# Changes to a minibinder against an Oceanicoccus STAS/SEC14 protein

The target is a STAS/SEC14 domain-containing protein from Oceanicoccus.

Target sequence: MAFKLEWSGKTVSCHWSGVVKGHDLVTANRLIHSDARFDDLRYMLFLMADIEQVDVTIEDVEKLAAMGIGAAKSNSSLRCATVSTDDDWYGLSSFYQMHMDEAAGPSWSLGLFKTREAAEEWLFDECFI

Starting minibinder: MSFILLLTEADLEAMSAKQLFRLGNEGIEITRQAMREGSSDVAEEKQATKNIWKAYIKQKKAQ

Predicted starting complex, target first:
């Protein structure tokens, strides 16, 4: 299993390592979305800077987006940050966001950052009212 | 009609990873614009964009 979840307050952090496969991303998101704490969750932080490789398909990303659209119906207020230096994540994250935007419902705020510090600054920015 | 609808599989296979990455991001923006306009082309633009990213991922894995 390529990840470990850490719940703290209204934040869930997902610590990724090794090879990240599509089914790992699906499992992590399913665990988060089905958790009793999910309805009150405000922040998701995916820490992927230390992974060896991303091994996902575009179909995996579509599935993740469909899951996110469903989850947003029960929690429409999430801010989600991914920390990665991998350019592939930029494209995949943008494709994911395009699908979330298409749903036309309340959408999560999604951000991609090269450092955890930048991600946390954006996640917890009080000026972003 | 956007130009990405005219790209064939052979066209995409002939492109470099850098070209595909740039084109894939352009496809996302084209699709977003189609959504904002309520265009009937959204499904086709989305599929064309998906095909570009599939080609990108395939080429990156081959490297």
């Amino acid at each position: 299993m390529a990840f470990k979840l850490e719940w703290s307050g209204k934040t869930v952090s997902c610590h990724w390592s090794g090879v990240v496969k599509g089914h790992d991303l699906v499992t992590a998101n399913r665990l988060i979305h089905s958790d009793a704490r999910f309805d009150d969750l405000r922040y998701m932080l995916f820490l992927m800077a230390d992974i060896e490789q991303v091994d996902v398909t575009i179909e995996d990303v579509e599935k993740l987006a469909a899951m996110g659209i469903g989850a947003a119906k029960s929690n429409s207020s999430l801010r989600c940050a991914t920390v990665s230096t991998d350019d592939d994540w930029y494209g995949l994250s943008s494709f994911y966001q395009m699908h979330m935007d298409e749903a036309a419902g309340p959408s999560w705020s999604l951000g991609l950052f090269k450092t955890r510090e930048a991600a946390e600054e954006w996640l917890f920015d009080e000026c972003f009212i | 009609m956007s130009f990405i609808l005219l790209l064939t599989e052979a066209d995409l296979e002939a492109m470099s990873a850098k070209q595909l990455f740039r084109l894939g991001n352009e496809g996302i923006e084209i699709t977003r614009q189609a959504m904002r306009e309520g265009s009937s082309d959204v499904a086709e633009e989305k599929q064309a964009t998906k095909n570009i990213w599939k080609a990108y991922i395939k080429q990156k894995k081959a490297q």

All structures and outcomes here are computed rather than measured, so every statement about binding is a prediction.

## Design 1: I28Q/I57V

I28Q/I57V ranks lower than the starting design, the first parent. Binder I28, on helix 2, rests against target S94, F95 and M98, while I57, on helix 3, meets target T57 and I58. The variant cannot be placed reliably. A polar amide on a greasy patch or a shorter side chain at 57 could be responsible.

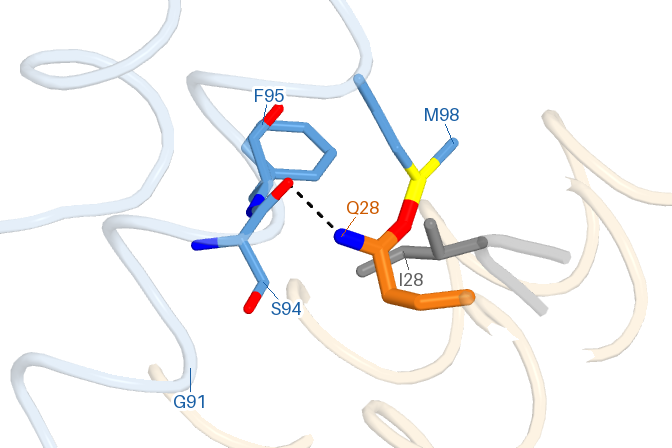
I28Q beside target G91, S94, F95 and M98, with the old side chain gray, the new one orange and target residues blue. In every panel, a dashed line is a polar contact in that particular model; the discussion ignores those that don't recur across predictions.

## Design 2: R32K/K54D

R32K/K54D is predicted to bind worse. In the parent, R32 on helix 2 forms a salt bridge with target D101, and K54 on helix 3 pairs with target E59 while leaning on I58. The new binding geometry is uncertain. Aspartate may repel E59, though lysine's shorter reach at 32 could also matter.

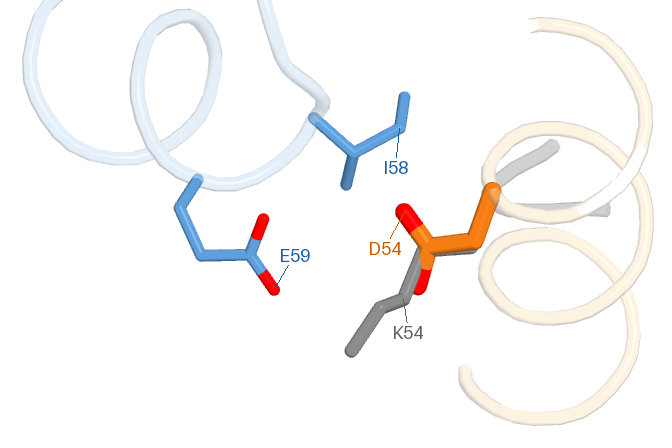
K54D with target I58 and E59.

## Design 3: M35Q/K54H

M35Q/K54H is a predicted loss. It replaces both the helix 2 methionine lying against target E102 and the lysine paired with target E59. No dependable complex emerges, and this design cannot separate the two changes.

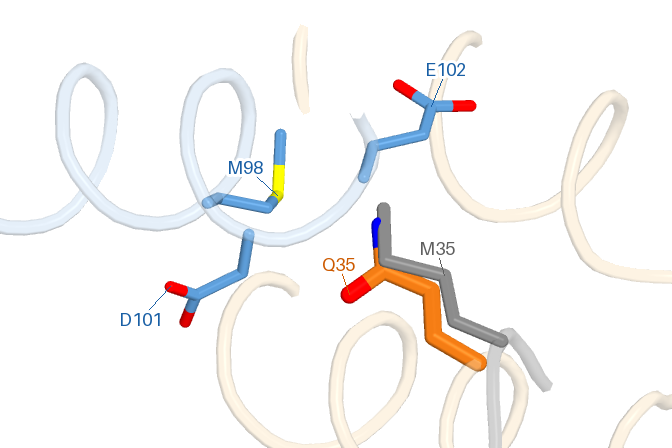
M35Q near target M98, D101 and E102.

## Design 4: K54H

K54H alone is predicted to be harmful. Histidine is shorter than lysine and mostly neutral, so it probably gives up the salt bridge to target E59, although the model is too uncertain to show this.

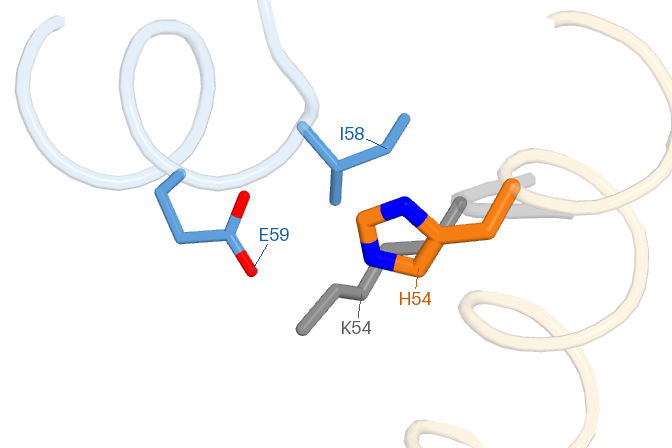
K54H beside target I58 and E59.

## Design 5: K54E/K60A

With K54E/K60A, predicted affinity decreases. Binder K60, on helix 3, only grazes target D88, whereas K54 has its salt bridge to target E59. Reversing that charge is a plausible cost, but the changes come together and leave no trustworthy pose.

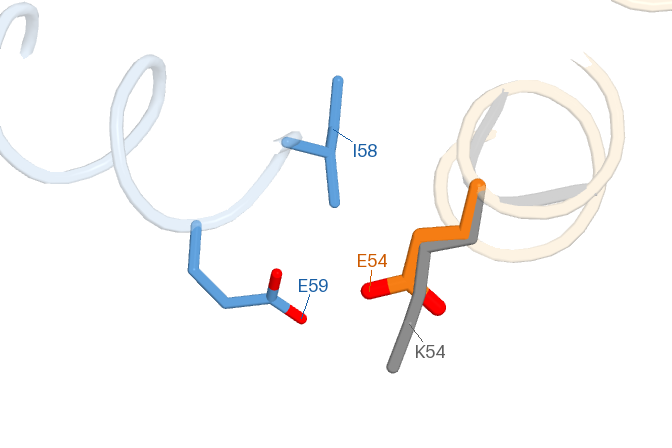
K54E laid onto the parent's pose, with target I58 and E59.

## Design 6: K60E

K60E ranks lower, so the starting design remains the parent. The variant's placement is unresolved. Although the lysine makes only glancing contact with target D88, charges act at a distance, and glutamate may be unwelcome near that aspartate.

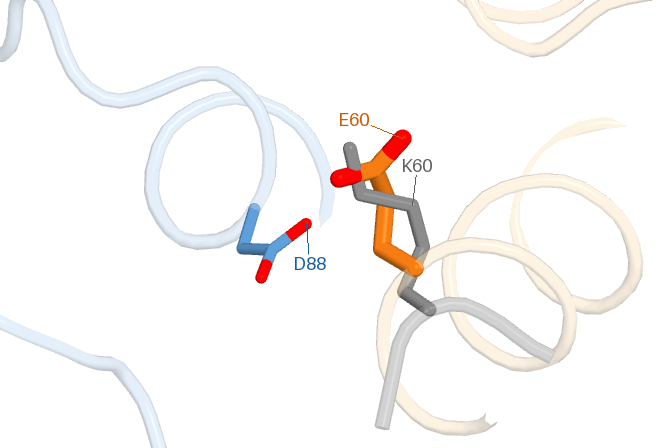
K60E near target D88.

## Design 7: F21Y

F21Y is a predicted gain and becomes the parent. On binder helix 2, phenylalanine rests against target D87. Tyrosine sits against target G91 and hydrogen-bonds to the backbone of D87 and G91. Glycine leaves its main chain accessible, and the added hydroxyl probably uses that opening to anchor the ring.

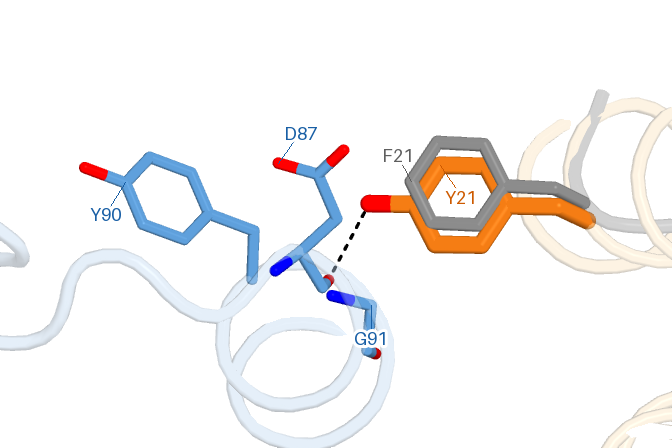
F21Y among target D87, Y90 and G91.

## Design 8: Y21W

Y21W is predicted to bind worse than the new parent. Tryptophan lies against target D87 and keeps the hydrogen bond to its backbone, but loses touch with G91. The bulkier indole apparently cannot bridge the two sites as tyrosine does.

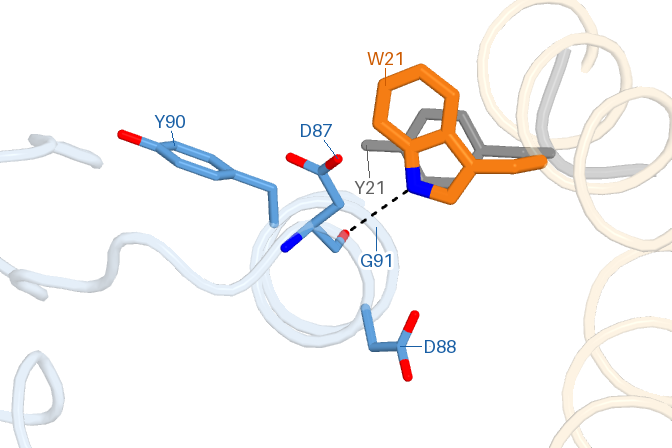
Y21W with target D87, D88, Y90 and G91.

## Design 9: K54H

K54H, now on the F21Y parent, again ranks lower. This time the contacts can be read: histidine still touches target I58, but the salt bridge to E59 is gone. That supports lost charge pairing as the cost in this background.

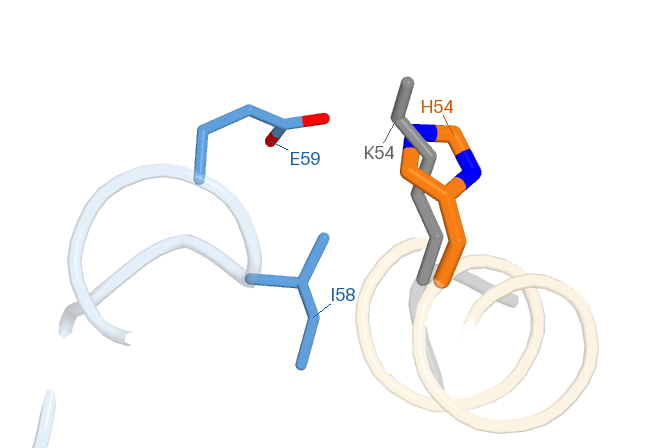
K54H alongside target I58 and E59.

## Design 10: T31M/M35Y

T31M/M35Y brings a large predicted loss. These positions lie a turn apart on binder helix 2, with T31 against target M98 and M35 against target E102. Enlarging both may crowd the interface, but there is no reliable structure to confirm it.

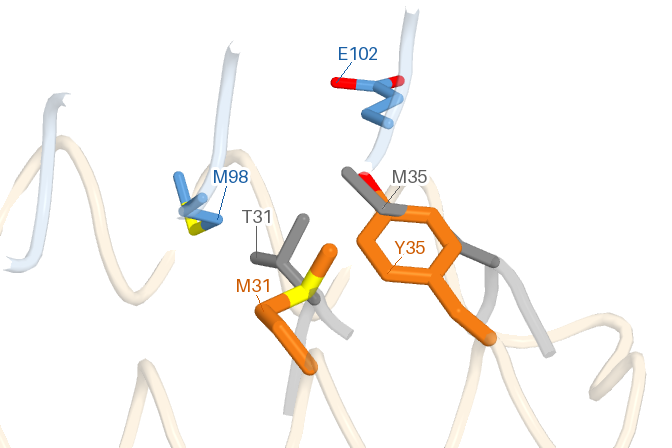
T31M and M35Y near target M98 and E102.

## Design 11: M35I/I57F

Predicted affinity increases with M35I/I57F, and both changes carry forward. Binder I35 keeps methionine's contact with target E102. At 57, isoleucine touches target I58 and L92, whereas phenylalanine meets D88 and L92. Meanwhile, binder Y21 stops resting on target G91. The new ring may fill its space better, but neither change is tested alone.

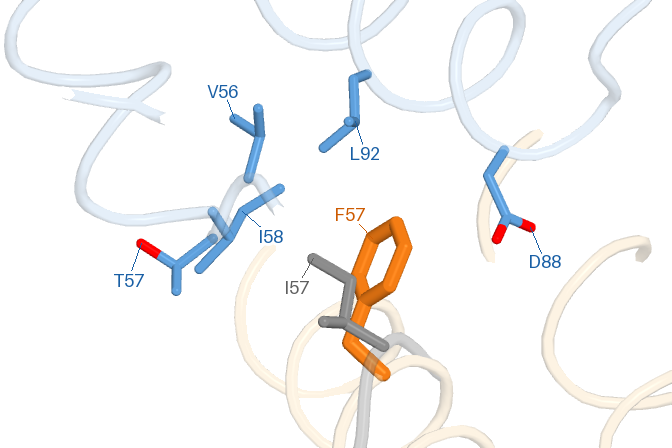
I57F among target V56, T57, I58, D88 and L92.

## Design 12: W53A/F57R

W53A/F57R ranks far lower. In the parent, W53 on helix 3 covers target I58, G91 and F95, and F57 covers target D88 and L92. Without these rings, the model finds no convincing arrangement. Losing so much hydrophobic surface is the likely cause, though each change's share is unknown.

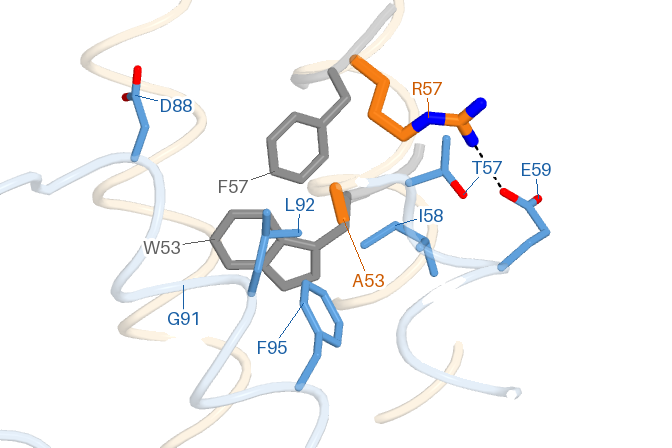
W53A and F57R with target T57, I58, E59, D88, G91, L92 and F95.

## Design 13: R32Y/F57Y

R32Y/F57Y is predicted to bind far worse. Binder Y32 gives up arginine's salt bridge to target D101 and hydrogen bond to Q97, but touches and hydrogen-bonds to both D101 and M98, the latter through its backbone. Binder Y57 keeps phenylalanine's partners and adds hydrogen bonds to the backbone of target D88, G91 and L92. Binder N25 also reaches target Y90.

These contacts do not readily explain so large a drop. The missing charge or the cost of burying a hydroxyl may contribute.

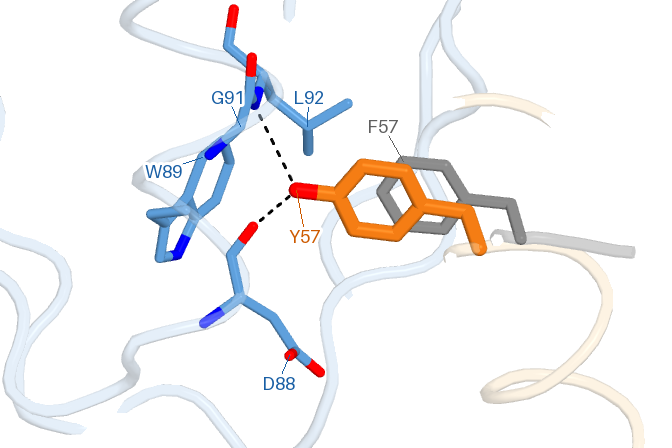
F57Y beside target D88, W89, G91 and L92.

## Design 14: G24Y/K54H

G24Y/K54H ranks higher and is the next parent. G24, on binder helix 2, has no steady partner, whereas tyrosine lies against target G91 and hydrogen-bonds to its backbone. Binder H54 stays on target I58, with a hydrogen bond replacing the salt bridge to E59.

Elsewhere in the binder, Y21 regains its hold on target G91, W53 takes over from F57 against target D88, and K46 and T49 lose their packing with target E102 and F95, respectively. Since K54H alone ranks lower on earlier parents, G24Y may drive the gain, but it is never isolated.

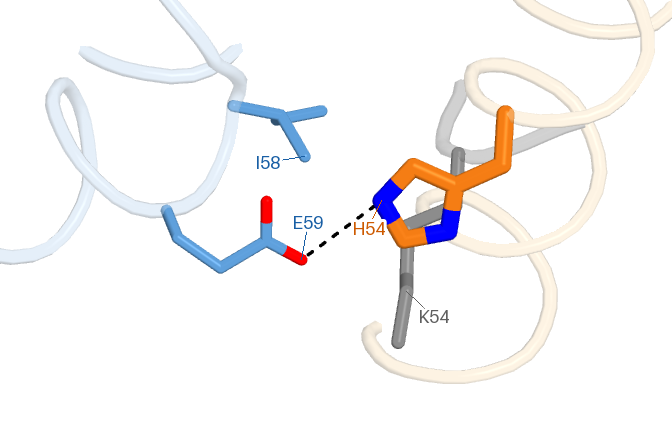
K54H next to target I58 and E59.

## Design 15: K50S

K50S is predicted to be very harmful. K50, on binder helix 3, stretches across target I58, F95 and E62 and forms a salt bridge with E62. Serine reaches only F95. Binder Y21 also loses its packing against target G91, while K46 regains its own against target E102. Lysine seems to do double duty, covering nonpolar surface with its stem and pairing through its tip.

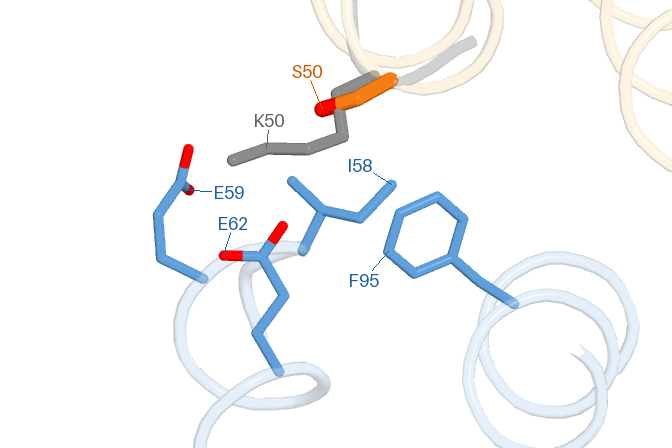
K50S with target I58, E59, E62 and F95.

## Design 16: K46Y

K46Y is predicted to be helpful and is kept. On binder helix 3, lysine touches target M98 and H99, hydrogen-bonds to H99 and pairs with E102. Tyrosine retains the M98 and H99 interactions, adds contact with F95 and E62, and hydrogen-bonds to E62.

Binder R32 now lies against target D101 and E102 and picks up a salt bridge to E102, while binder I28 leaves target S94. The ring probably suits this partly hydrophobic site, with R32 compensating for the lost ion pair.

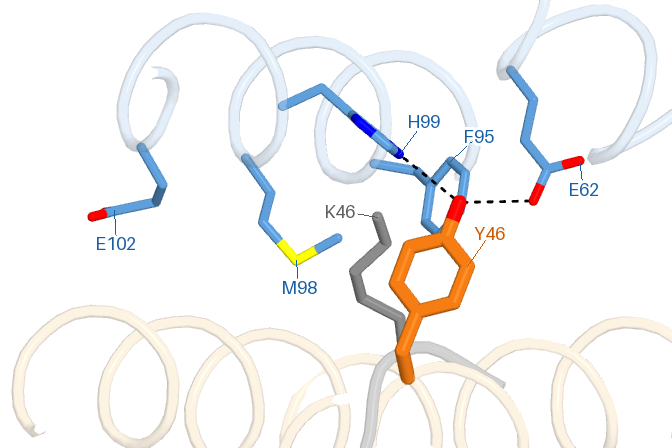
K46Y among target E62, F95, M98, H99 and E102.

## The final design: F21Y/G24Y/M35I/K46Y/K54H/I57F

Design 16 is the best overall. It ranks far higher than the start, and its interface is modelled with confidence.

Final sequence: MSFILLLTEADLEAMSAKQLYRLYNEGIEITRQAIREGSSDVAEEYQATKNIWHAYFKQKKAQ

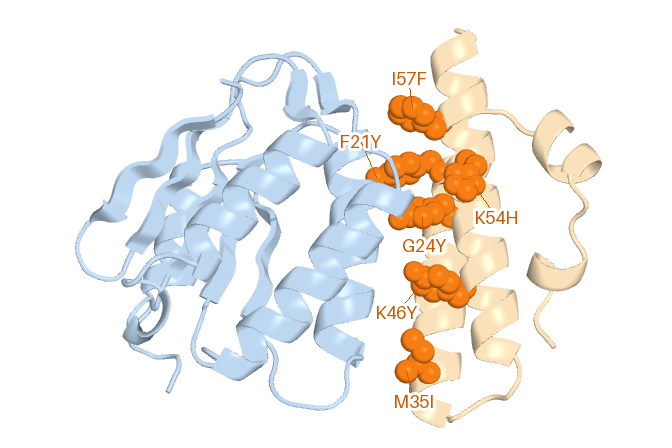
The whole final complex, with the target pale blue, the binder pale orange and side chains that differ from the start as orange spheres.

## What this target wants from a binder

The predictions favor nonpolar cover for target I58, L92, F95 and M98, supplied by binder I28, W53, the ring of Y46 and the stem of K50. They also favor tyrosines whose hydroxyls find partners: binder Y21 and Y24 at the target backbone around G91, and Y46 between target E62 and H99. Binder I35 and F57 are favored as a pair, although F57 has no steady contact in the final model.

The surrounding acids call for long, positive side chains. Binder K50 pairs with target E59 and E62, R32 with target D101 and E102, R36 with target E102, and K60 with target D88. At binder position 54, lysine is preferred in single changes, and histidine is favored only alongside G24Y.

The predictions argue against serine at binder position 50, tryptophan at 21, and acids at 60 and probably 54. They strongly disfavor T31M/M35Y, W53A/F57R and R32Y/F57Y, the last a reminder that added hydrogen bonds need not raise predicted affinity.